# Side-chain replacements in a nanobody against a carboxymuconolactone decarboxylase-like protein

The nanobody covered a largely helical surface of its target, a carboxymuconolactone decarboxylase-like domain-containing protein from Pseudomonadota. This surface combined methionines and other nonpolar residues with lysines, glutamates and accessible backbone. All structures and binding outcomes described here were computed, and none was measured.

Target sequence: MARLTVHTQETAPAGAKPYLEKIHEMMGMVPNVFGVFANAPVALQCYQELNQINAKTQFSPVEIEVIQITTAAYNQCQFCLAAHSVMAKQKLAFDDDFLTALQTGNPVDHKKYAALQAFTRAILENKGNVSDQELANFFAAGYTQQHVLEVFVGVSLATLTNYVNNLAHPEINPEWTEFAANLPETDPSAPKAYYL

Starting nanobody: QVQLQESGGGSVQAGGSLTLSCAASGYIFIIFSMGWFRQAPGKENEGVAAIYFWFGKTTYADSVKGRFTISRDNAKDTVYLRMNSLKPEDTAIYYCASYALIKESGEFERYWGQGTQVTVSS

The predicted pose of the binder on its target:
């Protein structure tokens, strides 16, 4: 049972209604996470604007999803993993091994994307205090100082939804449950052993 | 910029069939949905059918249910509208539409094709 109200277009506060209308028009329904965000219209606005800003980064769609899934896996957000796994499989054609590695926090079998995955993890694990070697490895993979800052944009976007879902416990939308069934089990009350 | 390229329009006798296609191209980051709208002479634009990519959902106007089928090519940014049992009332300009988020600009809008004429004679 969700810990916060999951709004619809009909029940939402007036300030959230235009955002939920747009989501419904584009997606055909309102994902439960945005029903939760609608409790605070400015939070829903923040998500929408961050998502548009993240689209403007230099990262390709594949790299954007590497950052999103890596962050969701680190933060143990099952809702977010299911939603982004839909994107990864159905639009971006991720192969099963690549997606499984991202979902489980294991290095992907691709040198450049593994470097992005590792750097994203290092930011999250160390609260931005990555080592000189970790930063040098990111540059050696062909990324730039602009990419360094843009990882923080992606991490901020993912963490916003990850933390909201982890607090609010909205049910994963039924259309996405097949993508949730294959995710590794998590115990949010257990110590983090994800990248030991 | 998104470009929507329609094809497959034309003239057909009542009871006949046509298939429309629409291909999306450009600097697209995400396509959320694609669909078809139509405008008959002297009438307002109406939604005909839509397919929503994130939820695998399709919708149809009541007037076309059971006769029209929307589908997508998963390997391409292309949708099809198969129109069976066509009636003179289906005569209209058919417009492809898409909700998309554009890479680099961050634009998030509904985009429209140029339209393709469908004419059904009695």
């Amino acid at each position: 049972m969700a810990r916060l109200t999951v709004h619809t277009q009909e029940t939402a506060p007036a300030g959230a209604k235009p955002y939920l209308e747009k989501i419904h028009e584009m997606m055909g329904m309102v994902p439960n996470v945005f029903g939760v965000f609608a409790n605070a219209p400015v939070a829903l606005q923040c998500y929408q604007e961050l998502n548009q800003i993240n689209a403007k980064t230099q990262f390709s769609p594949v790299e954007i999803e590497v950052i999103q899934i890596t962050t969701a896996a680190y933060n143990q957000c099952q809702f977010c993993l299911a939603a982004h796994s839909v994107m990864a499989k159905q639009k971006l054609a991720f192969d099963d091994d690549f997606l499984t590695a991202l979902q489980t926090g294991n290095p992907v079998d691709h040198k450049k994307y593994a470097a992005l995955q590792a750097f994203t993890r290092a930011i999250l694990e160390n609260k931005g205090n990555v080592s000189d070697q970790e930063l040098a490895n990111f540059f050696a993979a062909g990324y730039t100082q602009q990419h360094v800052l843009e990882v923080f944009v992606g991490v901020s976007l993912a963490t916003l939804t990850n933390y909201v879902n982890n607090l609010a416990h909205p049910e994963i939308n039924p259309e996405w449950t097949e993508f949730a069934a294959n995710l590794p089990e998590t115990d949010p009350s257990a110590p983090k052993a994800y990248y030991l | 910029q998104v470009q929507l390229q329609e094809s497959g329009g034309g003239s057909v006798q009542a009871g006949g069939s046509l298939t429309l296609s629409c291909a999306a191209s450009g600097y697209i980051f995400i396509i959320f949905s694609m669909g078809w709208f139509r405008q008959a002479p002297g009438k307002e634009n109406e939604g005909v059918a839509a397919i929503y990519f994130w939820f695998g959902k399709t919708t149809y106007a009541d007037s076309v249910k059971g006769r029209f089928t929307i589908s997508r090519d998963n390997a391409k940014d292309t949708v099809y509208l198969r129109m069976n049992s066509l009636k003179p009332e289906d005569t209209a300009i058919y417009y492809c539409a898409s909700y998309a988020l554009i890479k680099e600009s961050g634009e998030f809008e509904r985009y429209w094709g140029q339209g393709t004429q469908v004419t059904v004679s009695s």

Residues were numbered sequentially along each chain, not by an antibody scheme. Each variant was made from and compared with the parent, the best design up to that point.

## 1. E104->P

The CDR3 replacement E104->P was predicted to be strongly deleterious. The glutamate had only grazed target K56, yet the variant could not be placed reliably on the target. Proline may have distorted the loop by restricting its backbone.

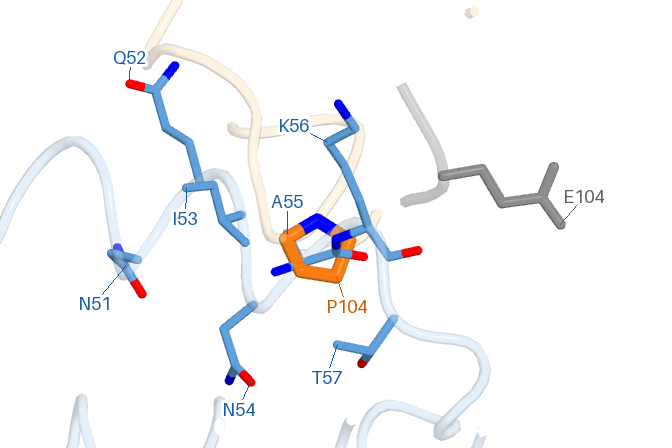
E104->P overlaid on the parent's pose near target A55, K56 and T57, with the old side chain gray, the new one orange and target residues blue. Only one of the repeated predictions is pictured each time, with dashes for its possible hydrogen bonds; the description keeps to bonds found in a majority of the models.

## 2. F29->L/K103->Q

F29->L/K103->Q was predicted to be roughly neutral and was not retained. In CDR1, leucine lay against target A55, P61 and I64, as phenylalanine had. In CDR3, lysine had hydrogen-bonded to the target backbone at A55, T57 and F59. Glutamine kept the F59 bond and rested on P61, which perhaps offset the loss.

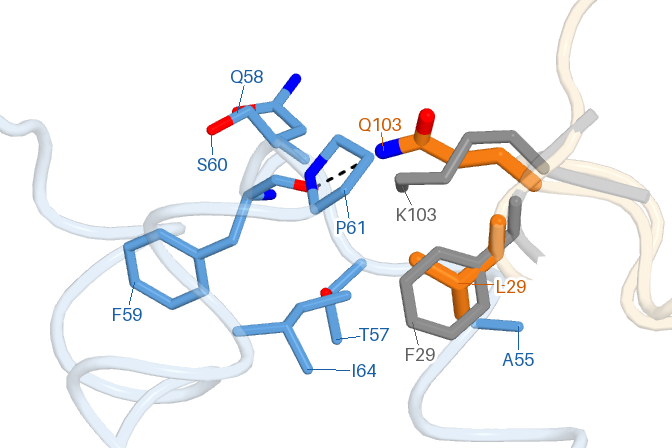
F29->L and K103->Q with target A55, T57, F59, P61 and I64.

## 3. F32->L/W54->M

Superior by the score, F32->L/W54->M became the parent. In CDR1, L32 kept target M26 but gave up M27. In CDR2, M54 preserved the tryptophan's contacts with target M27 and M87 and its backbone hydrogen bond to W176, and added packing against V86 and W176. Binder G106 lost its backbone bond to target Q52. Flexible methionine may have fitted this nonpolar patch better, although neither replacement was tested alone.

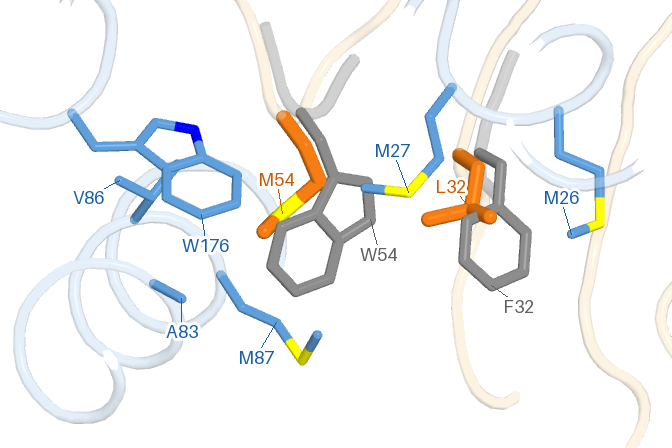
F32->L and W54->M with target M26, M27, V86, M87 and W176.

## 4. F29->Y/Y52->G

F29->Y/Y52->G was predicted to diminish binding greatly. Binder F29 had contacted target A55, P61 and I64, while Y52 in CDR2 had covered target M26, M27 and G28. No dependable binding orientation emerged. Removing an entire ring was a more drastic change than adding a hydroxyl, but this pair could not separate the effects.

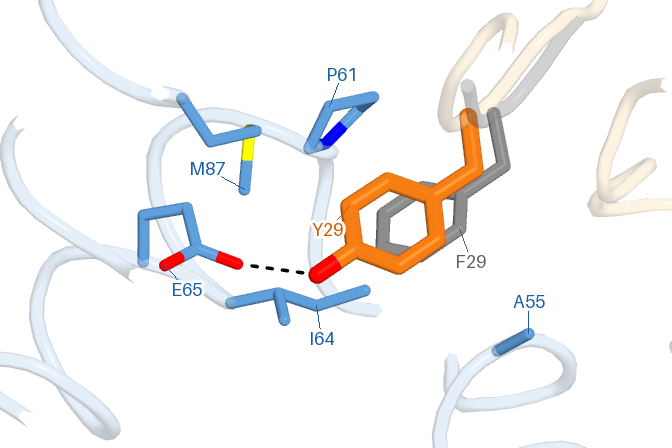
F29->Y with target A55, P61, I64, E65 and M87.

## 5. K103->N/G106->V

The CDR3 pair K103->N/G106->V was far inferior by the score, and its placement was uncertain. Asparagine may have been too short to reach the target backbone bonded by lysine. Alternatively, valine may have crowded a position where glycine had just brushed target Q52, A55 and K56.

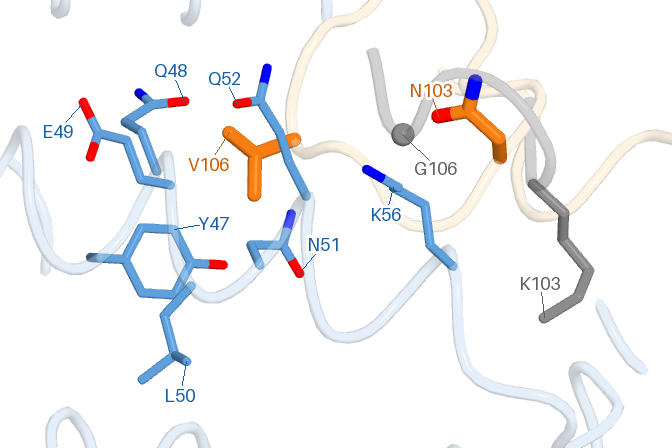
K103->N/G106->V overlaid on the parent's pose near target N51, Q52 and K56.

## 6. S105->L

S105->L, in CDR3, was predicted to be deleterious. Serine had made marginal contact with target K56, and leucine found no consistent partner. The nanobody shifted: its F55 reached target A83 and V86, but its F29, I30 and Y52 lost target I64, M87 and M26, respectively.

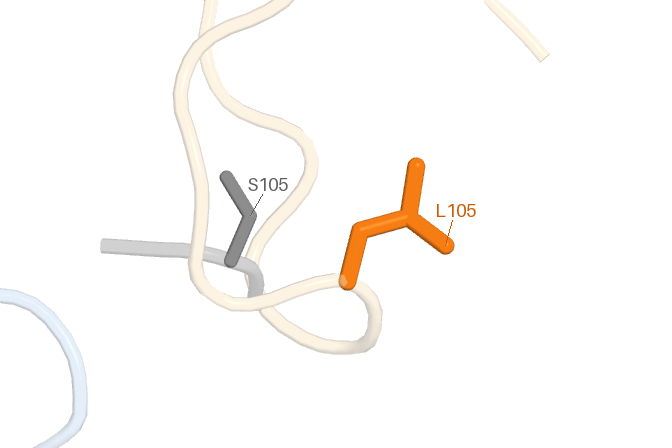
S105->L, with no target residue near enough to be drawn.

## 7. S105->P

S105->P was inferior to the parent by the score. Proline made no lasting target contact, and the nanobody again moved. Its F55 and K57 gained packing, while its I30, Y52 and M54 lost target M87, M26 and V86, respectively. Both replacements at 105 suggested that serine mattered mainly for loop shape.

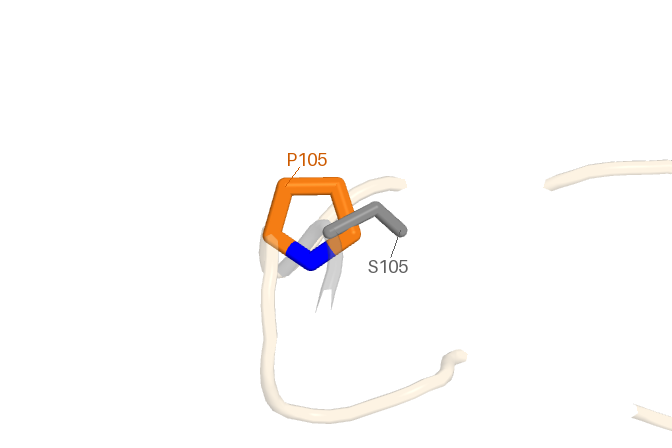
S105->P, with the parent overlaid on the new pose and no target residue within drawing range.

## 8. S33->P

A large drop in binding was predicted for S33->P in CDR1. Serine had hydrogen-bonded to the backbone of target M26, and the variant yielded no trustworthy complex. Proline could not donate such a bond and may also have strained the binder's backbone.

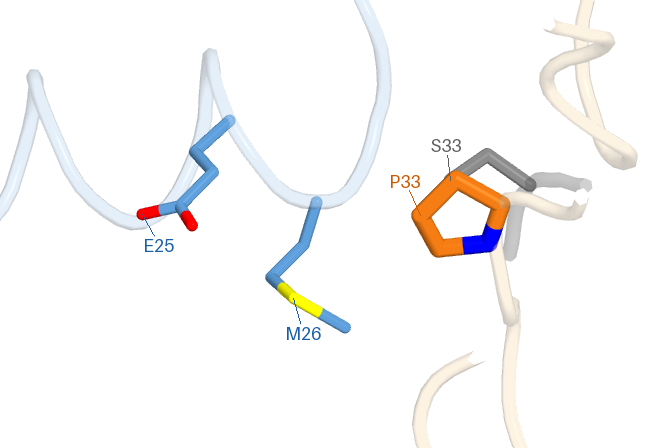
S33->P beside target E25 and M26.

## 9. F29->Y

F29->Y alone was predicted to be beneficial and was carried forward. The ring kept target P61 and I64, exchanged A55 for M87, and gained a hydrogen bond to E65, plausibly the source of the advantage. Binder K103 also settled against target P61. In retrospect, this implicated Y52->G in the outcome of variant 4.

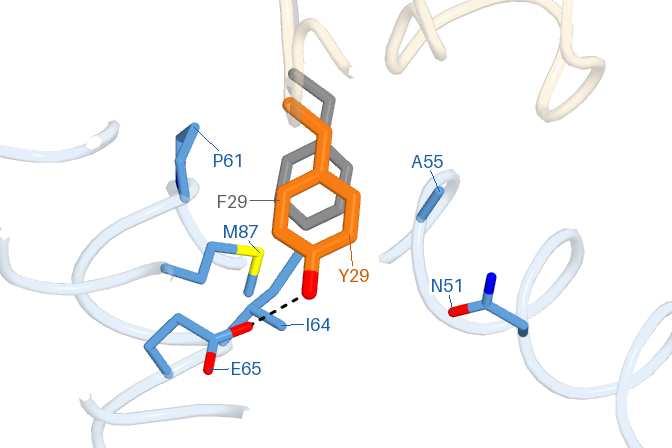
F29->Y among target A55, P61, I64, E65 and M87.

## 10. I31->Y/G106->R

I31->Y/G106->R was predicted to be highly deleterious. In this parent, CDR1 residue I31 had leaned on target K91, and the G106 backbone had again bonded to target Q52. With both side chains enlarged, no reliable arrangement was found. As in variant 5, a need for glycine at 106 was possible but unproven.

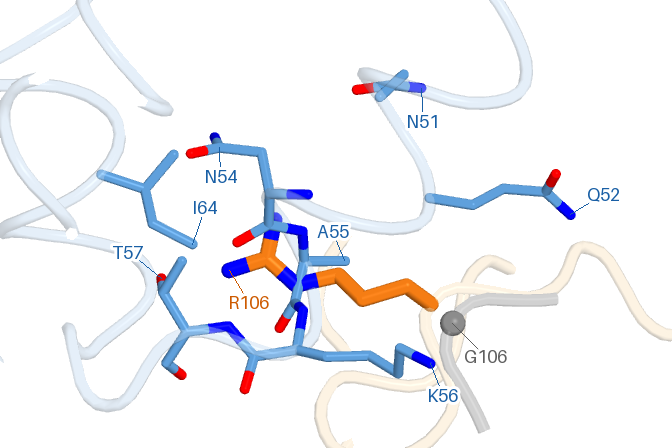
G106->R overlaid on the parent's pose near target N51, Q52, A55 and K56.

## 11. F55->I/F108->V

F55->I/F108->V was predicted to boost binding and became the parent. In CDR2, phenylalanine had spanned target M27, M29, P31, N173, E175 and W176, whereas isoleucine touched G28, M29 and E175. In CDR3, V108 retained target M26.

Elsewhere, the backbones of binder I28 and Y29 gained hydrogen bonds to target K91, and binder I30 reached target Q90. Binder D77 lost its salt bridge with K91, and binder K57 its bond to the target G28 backbone. The smaller side chains may have let CDR1 seat more closely, though neither could be credited separately.

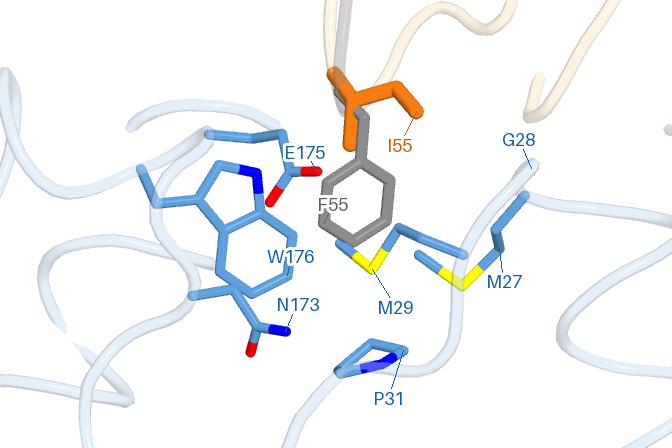
F55->I with target M27, G28, M29, P31, N173, E175 and W176.

## 12. Y27->W/Y99->V

By the score, Y27->W/Y99->V was far inferior. Neither ring at CDR1 position 27 engaged the target consistently. In CDR3, Y99 had hydrogen-bonded to target E25 and lain against E25 and M26, and valine did neither. Binder I28 and Y29 also lost contacts, while target K91 paired again with binder D77.

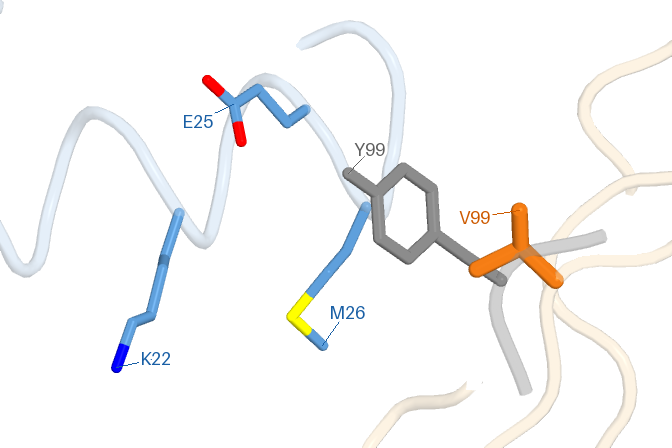
Y99->V with target K22, E25 and M26.

## 13. Y27->W/V108->F

Y27->W/V108->F was predicted to diminish binding sharply. W27 again lacked a stable partner, while the restored F108 kept target M26 and bonded through its backbone to target K22. However, binder I28 lost its bond to target K91, and binder Y29 its packing against target E65 and M87. Either replacement could have displaced CDR1.

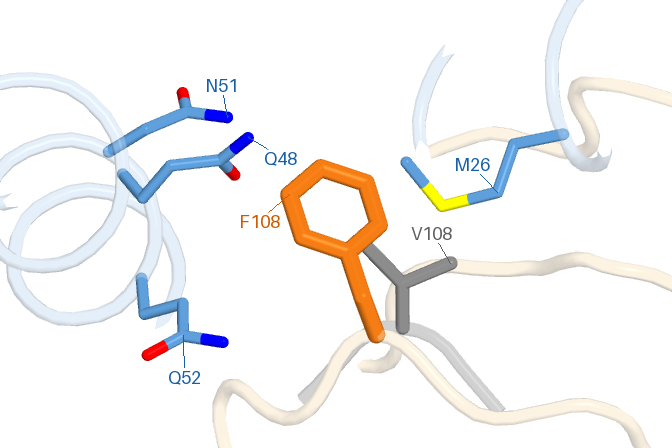
V108->F with target M26, Q48, N51 and Q52.

## 14. I28->T

The CDR1 replacement I28->T was predicted to be strongly deleterious. Isoleucine had bonded to target K91 through its backbone, whereas threonine merely skimmed target P61. Neighbouring binder Y29 lost its hydrogen bond to target E65 and its packing against E65 and M87. The isoleucine side chain therefore probably helped to position the loop.

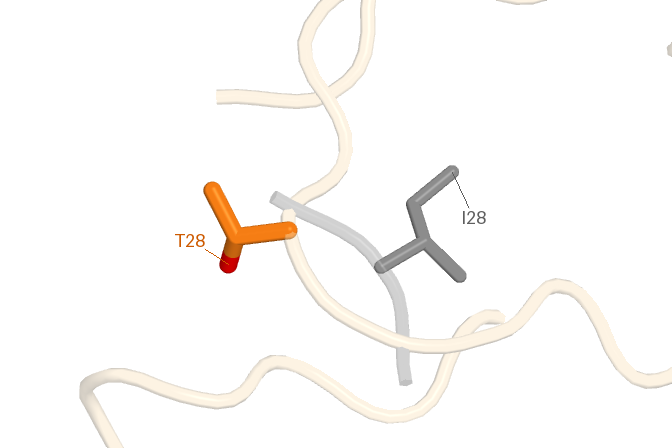
I28->T, with no target residue close enough to appear.

## 15. Y99->V

Y99->V alone was far inferior by the score. Valine lost the tyrosine's bond to target E25 and scarcely reached M26. Binder I28 and Y29 also lost their bonds to target K91 and E65, respectively. This replacement could thus account for variant 12, leaving the effect of Y27->W unresolved.

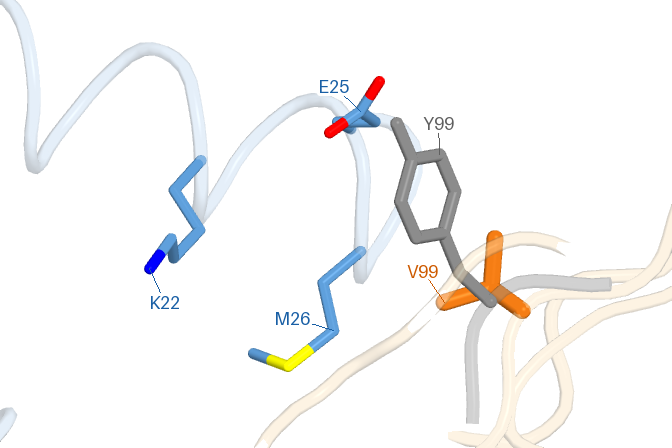
Y99->V beside target K22, E25 and M26.

## 16. Y52->N

Y52->N was predicted to diminish binding severely. Without the ring that had covered target M26, M27 and G28, the nanobody's position became uncertain. Together with variant 4, this suggested that the patch needed a broad side chain, which neither asparagine nor glycine supplied.

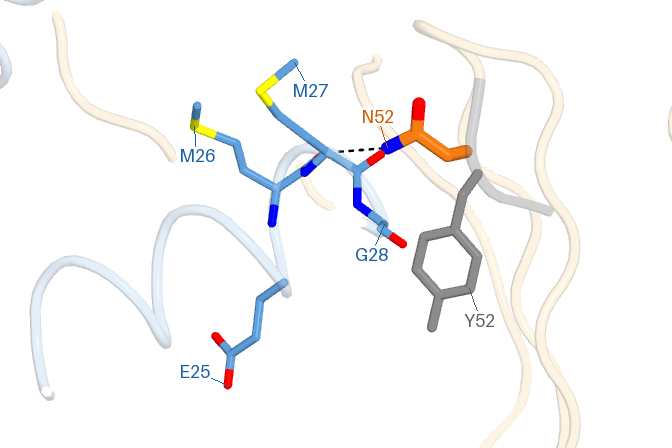
Y52->N with target E25, M26, M27 and G28.

## Final design and the target's preferences

Variant 11 was the best design overall. It carried F29->Y/F32->L/W54->M/F55->I/F108->V, was far superior to the start by the score, and had a confidently predicted interface.

Final nanobody: QVQLQESGGGSVQAGGSLTLSCAASGYIYIILSMGWFRQAPGKENEGVAAIYFMIGKTTYADSVKGRFTISRDNAKDTVYLRMNSLKPEDTAIYYCASYALIKESGEVERYWGQGTQVTVSS

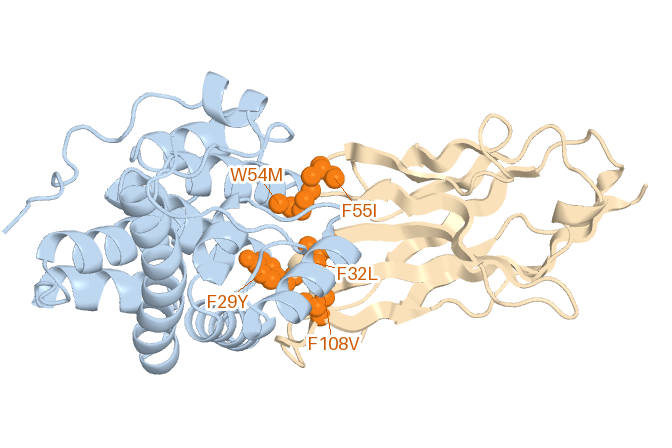
The final complex, with the target pale blue, the binder pale orange and side chains that differ from the start as orange spheres.

The predictions favored nonpolar cover for the target's methionines. Binder L32, Y52 and V108 lay against M26, binder M54 reached M27 and M87, and binder I30 and I55 met M87 and M29, respectively. Aliphatic side chains were preferred to the original rings at binder positions 32, 54, 55 and 108, although only as tested in pairs.

Tyrosine was favored at binder position 52 for packing, and at 29 and 99, where it combined packing with hydrogen bonds to target E65 and E25. Further polar contacts came from binder S33 and K103 to the target backbone, from the CDR1 backbone to target Q90 and K91, and from a salt bridge between binder R110 and target E25. Glutamine was tolerated at 103 alongside F29->L.

In the binder, the predictions disfavored smaller side chains at 52 and 99, proline at 33, 104 and 105, leucine at 105, threonine at 28 and, less certainly, bulk at 106. They thus favored preserving both the anchoring tyrosines and the loop residues that appeared to hold the interface in place.